# Minibinder mutations at a helical face of rubrerythrin

The target was rubrerythrin, a non-heme iron protein associated with oxidative stress defense. The site was a mostly helical surface bordered by a loop, and the binder was a 64-residue miniprotein with an N-terminal loop and two helices.

Target sequence: MSSLKGTQTEKNLLTAFSGESQARNRYTYFASAAKKEGYVQISDIFTETANQEKEHAKRLFKFLEGGEVEIAAAFPAGVIGTTLENLYAAAEGEAYEWNEMYPEFAATARKEGFDAIAAVFEAIAVAEKQHDKRYKDLAANIEAGKVFKKDTPVTWRCRNCGYLHEGAEAPDMCPACAHEKAHFEVLGENW

Starting binder: MKSRLRPLSPAERERFERQAPRTRAELAEVARAGASGEMPPAEARREMRIIRLFIRYLERRLAQ

Co-folded model of the target and the binder:
């Protein structure tokens, strides 16, 4: 593979690495805020997504050729809002990345002869699209008052101890472990 | 919503200005898919609601 030195793809890798790194950090701050607000599932989703952004950043970092690099970037700073505000801010950033940034970076990488890097940009965009969707879904649930209540009966799972409850609304307290409603989520069987 | 976010920078504003019409196009596509039966109508209504909330967020930020 040809050297990245002086290419637009080198600059784009630095931009993407910076973006993934700052998103990873911000999402851990948003996780803390969500937990304090009583949204334990959303807190864990922010933490999971932060770890995924760390992996994206690592993959991009490994293409760089060593030495000192200079990065100039602009990102949101100093504001941790309500969980609803944080979900919207995260969704906007993810939407930009999968709709605009990563497709453009992939096209540039191919034009410059870096097909492997282009494929990585495209693969990351697939993950970012799902991050975007999930953040928007969660924001909508908060807006509608449907984080702990659904229109029809569902199975609720206590994230703390695994207790299951059938009903339209999660219990105020888990009868098995005594943890509050904040710990309930709709049961999902992803196996 | 009581936002503590600072006004958008010029670069952020340009990005939001591109996202808003793209998001409106997505809304129209989901509406079309629901009307044709290509997407189950209940699913289309749910997706349209989510998209409208995000459009409202974008427009509110652009108005700052």

All structures and binding effects described here came from computation, not from measurement. Each candidate was made from the working design, the best one up to that point, and compared with it. Residues numbered up to 64 below belong to the binder, and higher numbers to the target.

## I50Y + Y57Q

I50Y + Y57Q was predicted to weaken binding greatly. On the binder's second helix, I50 had rested against target K136, D137 and A140, and Y57 against Y88. The candidate could not be placed reliably, so its contacts were unknown. Tyrosine may have crowded position 50, or glutamine may have been a poor substitute for the ring at 57.

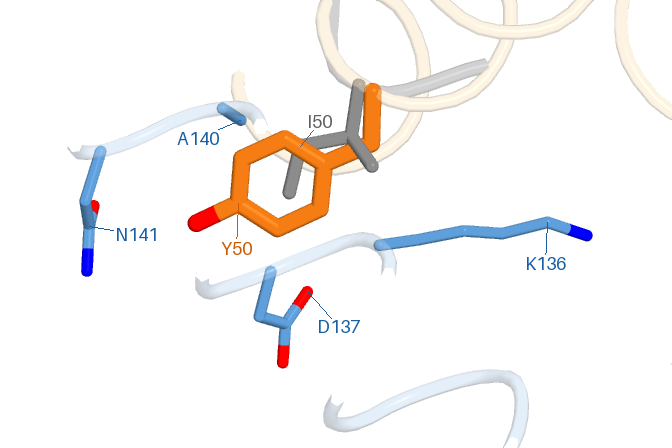
I50Y overlaid on the earlier design's pose near target K136, D137, A140 and N141, with the old side chain gray, the new one orange and target residues blue. Here and below, any dashes link polar atoms that lie close in one sampled model; a bond that most other predictions lack is treated as absent in the text.

## M1Y + Y57I

M1Y + Y57I gave a much poorer predicted binder, with no dependable position on the target. M1, at the tip of the binder's loop, had made no stable contact, whereas Y57 had met target Y88. Loss of that aromatic pairing was the likelier cause, although Y57I was not tested alone.

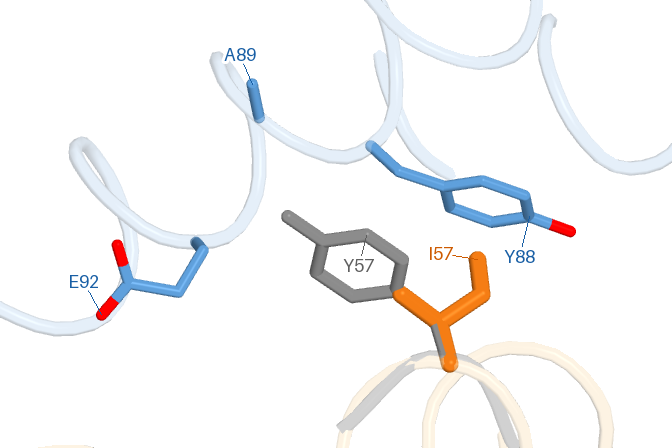
Y57I superimposed on the earlier design's pose, with target Y88, A89 and E92.

## F16R + R18N

The first-helix pair F16R + R18N was computed to be strongly unfavorable. R16 kept the phenylalanine's contact with target E92 and added a salt bridge, and binder Y57 also gained a hydrogen bond to E92. However, binder R15 lost its salt bridge and Q19 a hydrogen bond to that same glutamate, and R22 left target N99. N18 only grazed E100, where arginine had formed a salt bridge. The new arginine appeared to displace existing partners of E92 while the hold on E100 loosened.

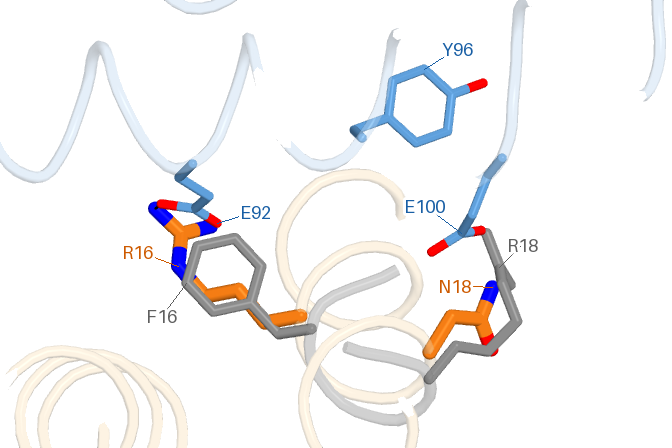
F16R and R18N with target E92, Y96 and E100.

## S3H + Y57M + L58H

With S3H + Y57M + L58H, the design was far less likely to bind, by the model. No reliable complex emerged. Binder S3 and L58 had only brushed target E85 and E92, respectively, so suspicion again fell on removing the Y57 ring from Y88, though either histidine could have contributed.

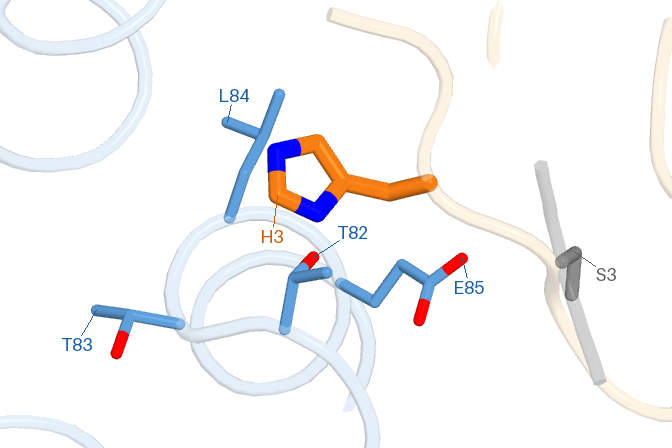
S3H laid onto the earlier design's pose, beside target T82, T83, L84 and E85.

## L5F + R22Y

Predicted binding was reduced by L5F + R22Y. In the binder's loop, F5 kept leucine's contact with target V79 and also reached E85 and A89. On the first helix, Y22 stayed against N99 but gave up arginine's salt bridge to E100, and binder Q19 lost its hydrogen bonds to E92. These polar losses plausibly outweighed the broader loop contact.

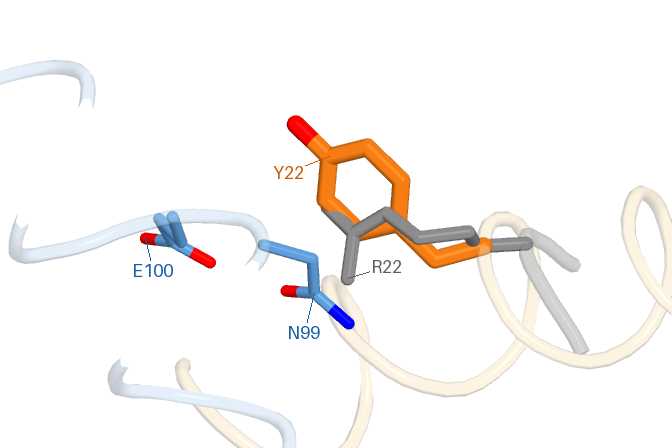
R22Y beside target N99 and E100.

## R4N + L53F

R4N + L53F was predicted to strengthen binding, and this candidate became the working design. Loop position 4 skimmed target V79 and E85 both before and after. On the second helix, F53 lay against A140 and E143, as leucine had. A flat ring may cover the surface around a small alanine more fully, but the unchanged partners did not reveal which mutation helped.

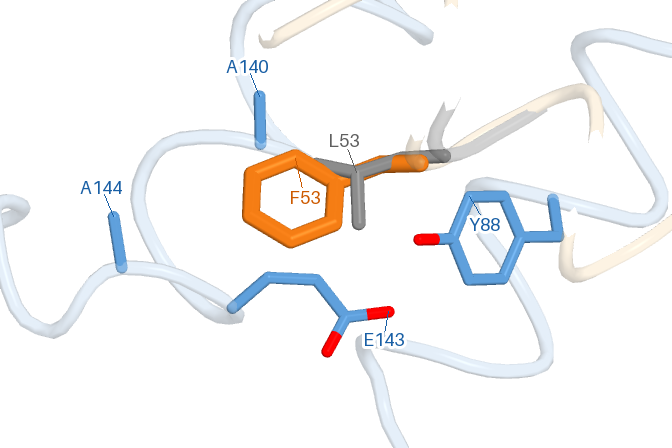
L53F with target Y88, A140, E143 and A144.

## R15V + E47V

R15V + E47V sharply reduced predicted binding and left the binder's placement uncertain. R15, on the first helix, had formed a salt bridge with target E92 and leaned on Y96. E47, on the second, had sat near the like-charged D137. Any relief from removing that repulsion was probably small beside the loss of the long, positive arginine.

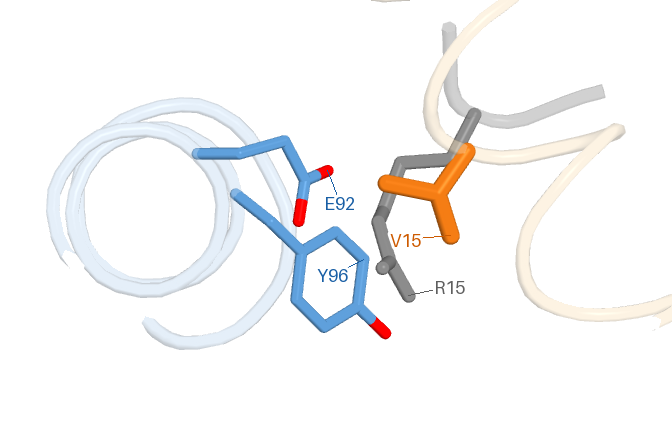
R15V with target E92 and Y96.

## M1H + N4Y

Predicted binding was essentially unchanged by M1H + N4Y, and the pair was not kept. In the working design M1 lay against target E85, a contact that histidine did not maintain. Y4 remained at the fringe of V79 and E85, like asparagine before it. Neither the methionine contact nor extra bulk at position 4 seemed to count for much.

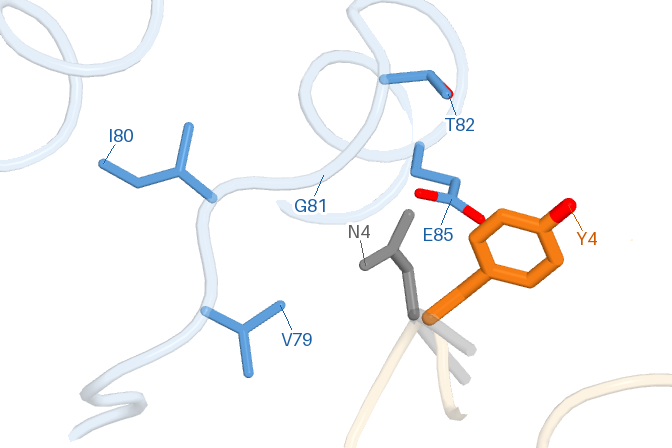
N4Y near target V79, I80, G81, T82 and E85.

## R15T + F53M

The candidate carrying R15T + F53M was a poorer predicted binder. T15 still touched target Y96 but could not form the salt bridge to E92, and binder Q19 shifted from E92 toward Y96, N99 and E100. The flexible M53 kept A140 and E143 while adding Y88 and A139. Those added contacts did not rescue the design, which suggested that engagement of E92, the ring at 53, or both mattered more.

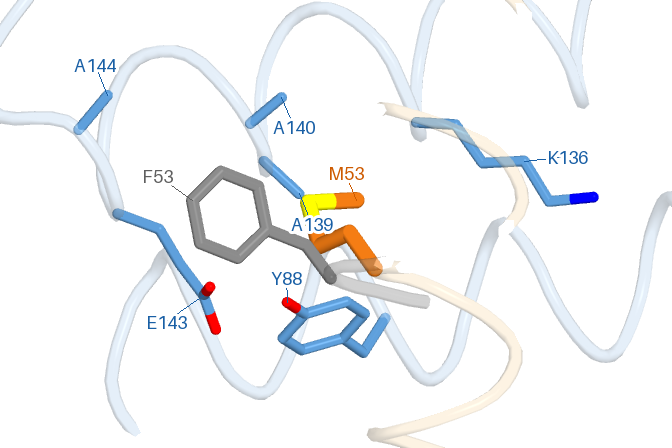
F53M among target Y88, K136, A139, A140, E143 and A144.

## R18E + R56K

R18E + R56K was computed to be highly unfavorable. Reversing the charge at binder position 18 replaced a salt bridge to target E100 with two carboxylates close together. On the second helix, the shorter K56 did not retain arginine's salt bridge to E143. Repulsion at E100 was a plausible cause, but this pair alone could not separate the two effects.

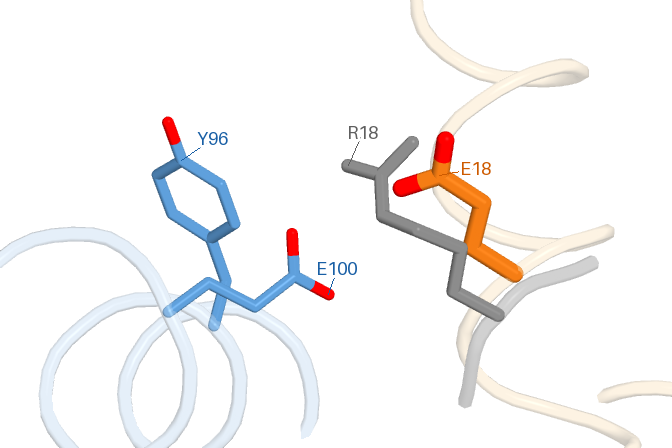
R18E beside target Y96 and E100.

## N4S + R56K

N4S + R56K left the design about as likely to bind, by the model, and was not carried forward. S4 gained a hydrogen bond to target E85, while K56 again lost the bridge to E143. Either both changes were minor or they offset each other. Since R56K was tolerated here, R18E became the likelier source of the preceding candidate's large drop.

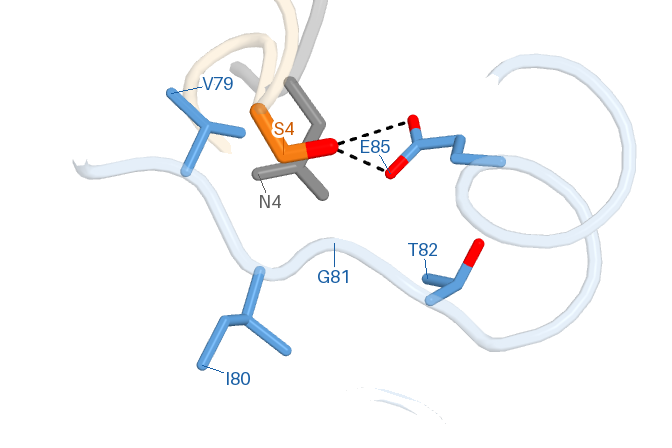
N4S near target V79, I80, G81, T82 and E85.

## R15G + F16L + F54V

The triple mutation R15G + F16L + F54V was predicted to weaken binding severely, and no trustworthy bound arrangement was found. All three original side chains had touched target E92, with R15 also reaching Y96 and F54 spanning Y88, A91 and K136. Shrinking them together probably hollowed out the center of the interface, and glycine may also have destabilized the first helix.

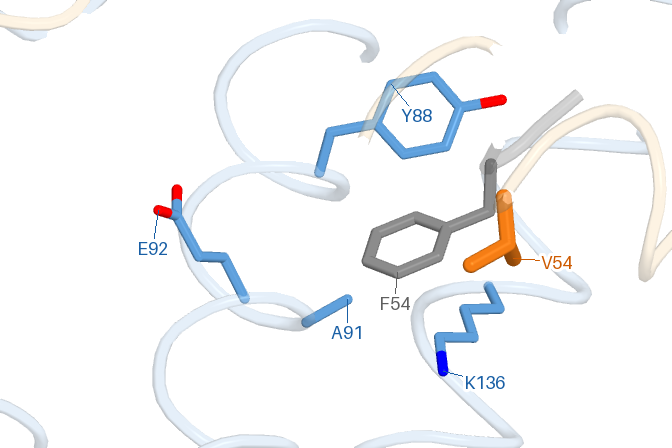
F54V with target Y88, A91, E92 and K136.

## R15K + L58F

R15K + L58F produced a far poorer predicted binder, whose position on the target was unresolved. Lysine preserved the charge at 15, but it lacks the flat guanidinium group that may have suited target E92 and Y96. Alternatively, phenylalanine may have been too bulky at 58, where leucine had made only glancing contact with E92.

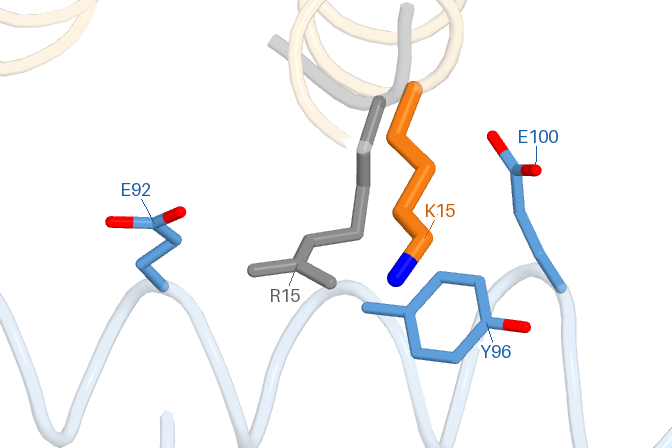
R15K with target E92, Y96 and E100.

## Q19T + R22Y

Q19T + R22Y was computed to be unfavorable. On the first helix, T19 kept a hydrogen bond to target E92 but lost glutamine's close packing and its bond to the E92 backbone. Y22 lay along N99 and E100, with a hydrogen bond to E100 in place of the salt bridge. A new bridge from binder E26 to K136 did not make up the difference. Both R22Y candidates had now lost ground, consistent with E100 favoring a positive partner.

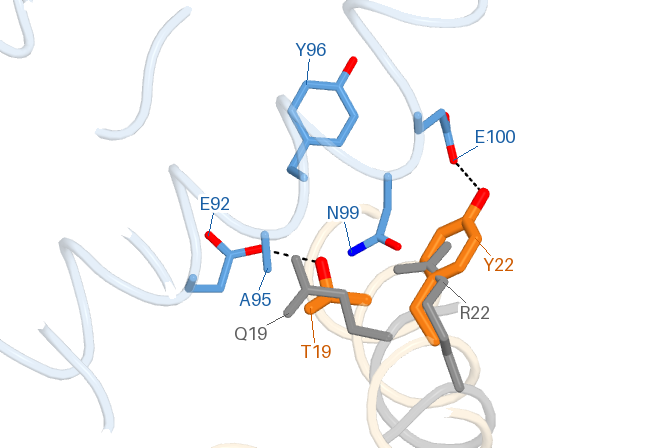
Q19T and R22Y with target E92, A95, Y96, N99 and E100.

## E47D + R49Y

After E47D + R49Y, predicted binding was greatly reduced. On the second helix, the shorter D47 no longer approached target D137, and Y49 settled against A144, whereas arginine had been near the positive K146. Two like-charge pairings had thus disappeared, and the contacts did not explain the loss.

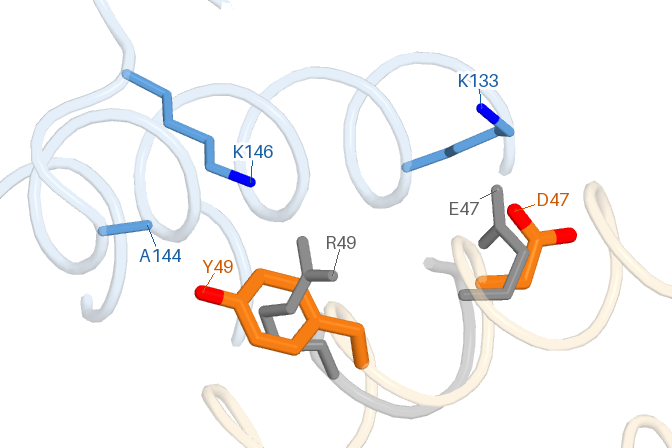
R49Y and E47D with target K133, A144 and K146.

## L5F + I50V

L5F + I50V made a better predicted binder, and both mutations joined the working design. L5 had by then no stable target contact, while F5 reached E85. V50 stayed against K136 and A140 but no longer touched D137. A compact hydrophobic residue may fit best there, in keeping with the I50Y result. L5F had also appeared in a poorer candidate, alongside R22Y, so its own contribution remained open.

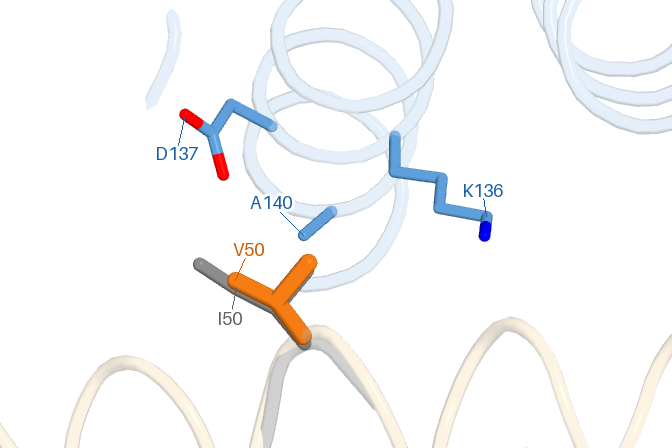
I50V against target K136, D137 and A140.

## A11R + Q19T + R49M

Predicted binding was improved by A11R + Q19T + R49M, and all three were carried forward. R11, on the first helix, just reached target A74, where alanine had made no lasting contact. T19 gave up glutamine's hydrogen bonds and retained only a light touch on E92. M49 removed the positive charge near K146 and brushed A140 and A144, while binder R46 gained a hydrogen bond to N141. Less repulsion and the new bond may have accounted for the gain, though no mutation was isolated. The Q19 hydrogen bonds were evidently dispensable in this setting.

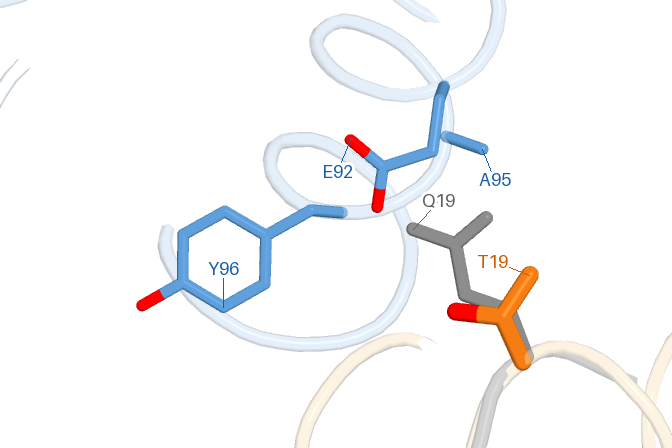
Q19T with target E92, A95 and Y96.

## N4D + R11V + R22H

N4D + R11V + R22H made the design much less likely to bind, by the model. In the working design N4 had come to rest against target G81 and E85, hydrogen bonding to E85 through both backbone and side chain. D4 lost those bonds, perhaps through charge repulsion, and V11 lost the faint contact with A74. H22 exchanged the E100 salt bridge for a hydrogen bond. New contacts from binder R6, T19 and E26, to V79, E92 and K136 respectively, did not compensate.

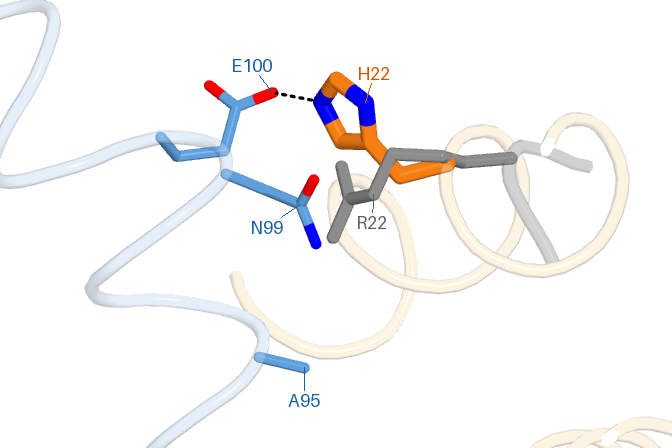
R22H beside target A95, N99 and E100.

## The final design: R4N + L5F + A11R + Q19T + R49M + I50V + L53F

The best design overall was the one completed by A11R + Q19T + R49M. It was a far better predicted binder than the starting sequence, and its interface was modelled with confidence.

Final binder: MKSNFRPLSPRERERFERTAPRTRAELAEVARAGASGEMPPAEARREMMVIRFFIRYLERRLAQ

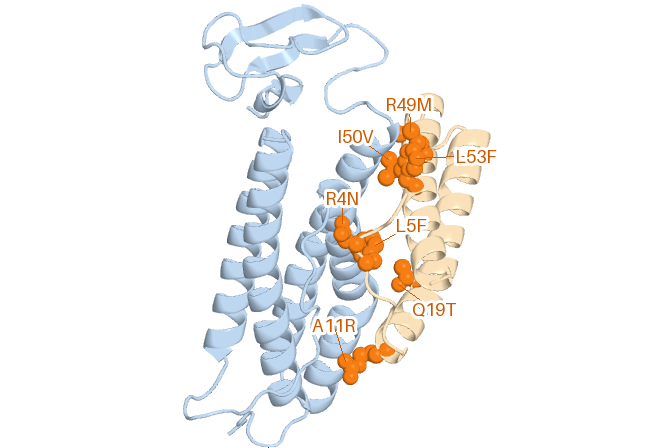
The whole final complex, with the target pale blue, the binder pale orange and side chains that differ from the start as orange spheres.

## What the predictions favored

On the binder's first helix, the predictions favored arginines facing the target's acidic patch: R15 at E92 and Y96, and R18 and R22 at E100. Every candidate that replaced one of them was a poorer predicted binder, even with lysine at 15, although each carried other mutations too.

Aromatic residues supplied much of the packing, with binder F16 on target E92, F54 among Y88, A91, E92 and K136, Y57 on Y88, and F53 over A140 and E143. The best design paired these with a small hydrophobic residue at 50 and a neutral, flexible one at 49. It also kept E47, which formed a salt bridge with K133 despite lying near D137. In the loop, a neutral hydrogen-bonding residue at 4 and phenylalanine at 5 suited E85, while positions 1, 19 and 56 showed some room for change.

The predictions argued against acidic residues facing E100 or E85, a bulky ring at 50, and removal of the rings at 16, 54 or 57. They also disfavored trading the first helix's salt bridges for extra contacts elsewhere.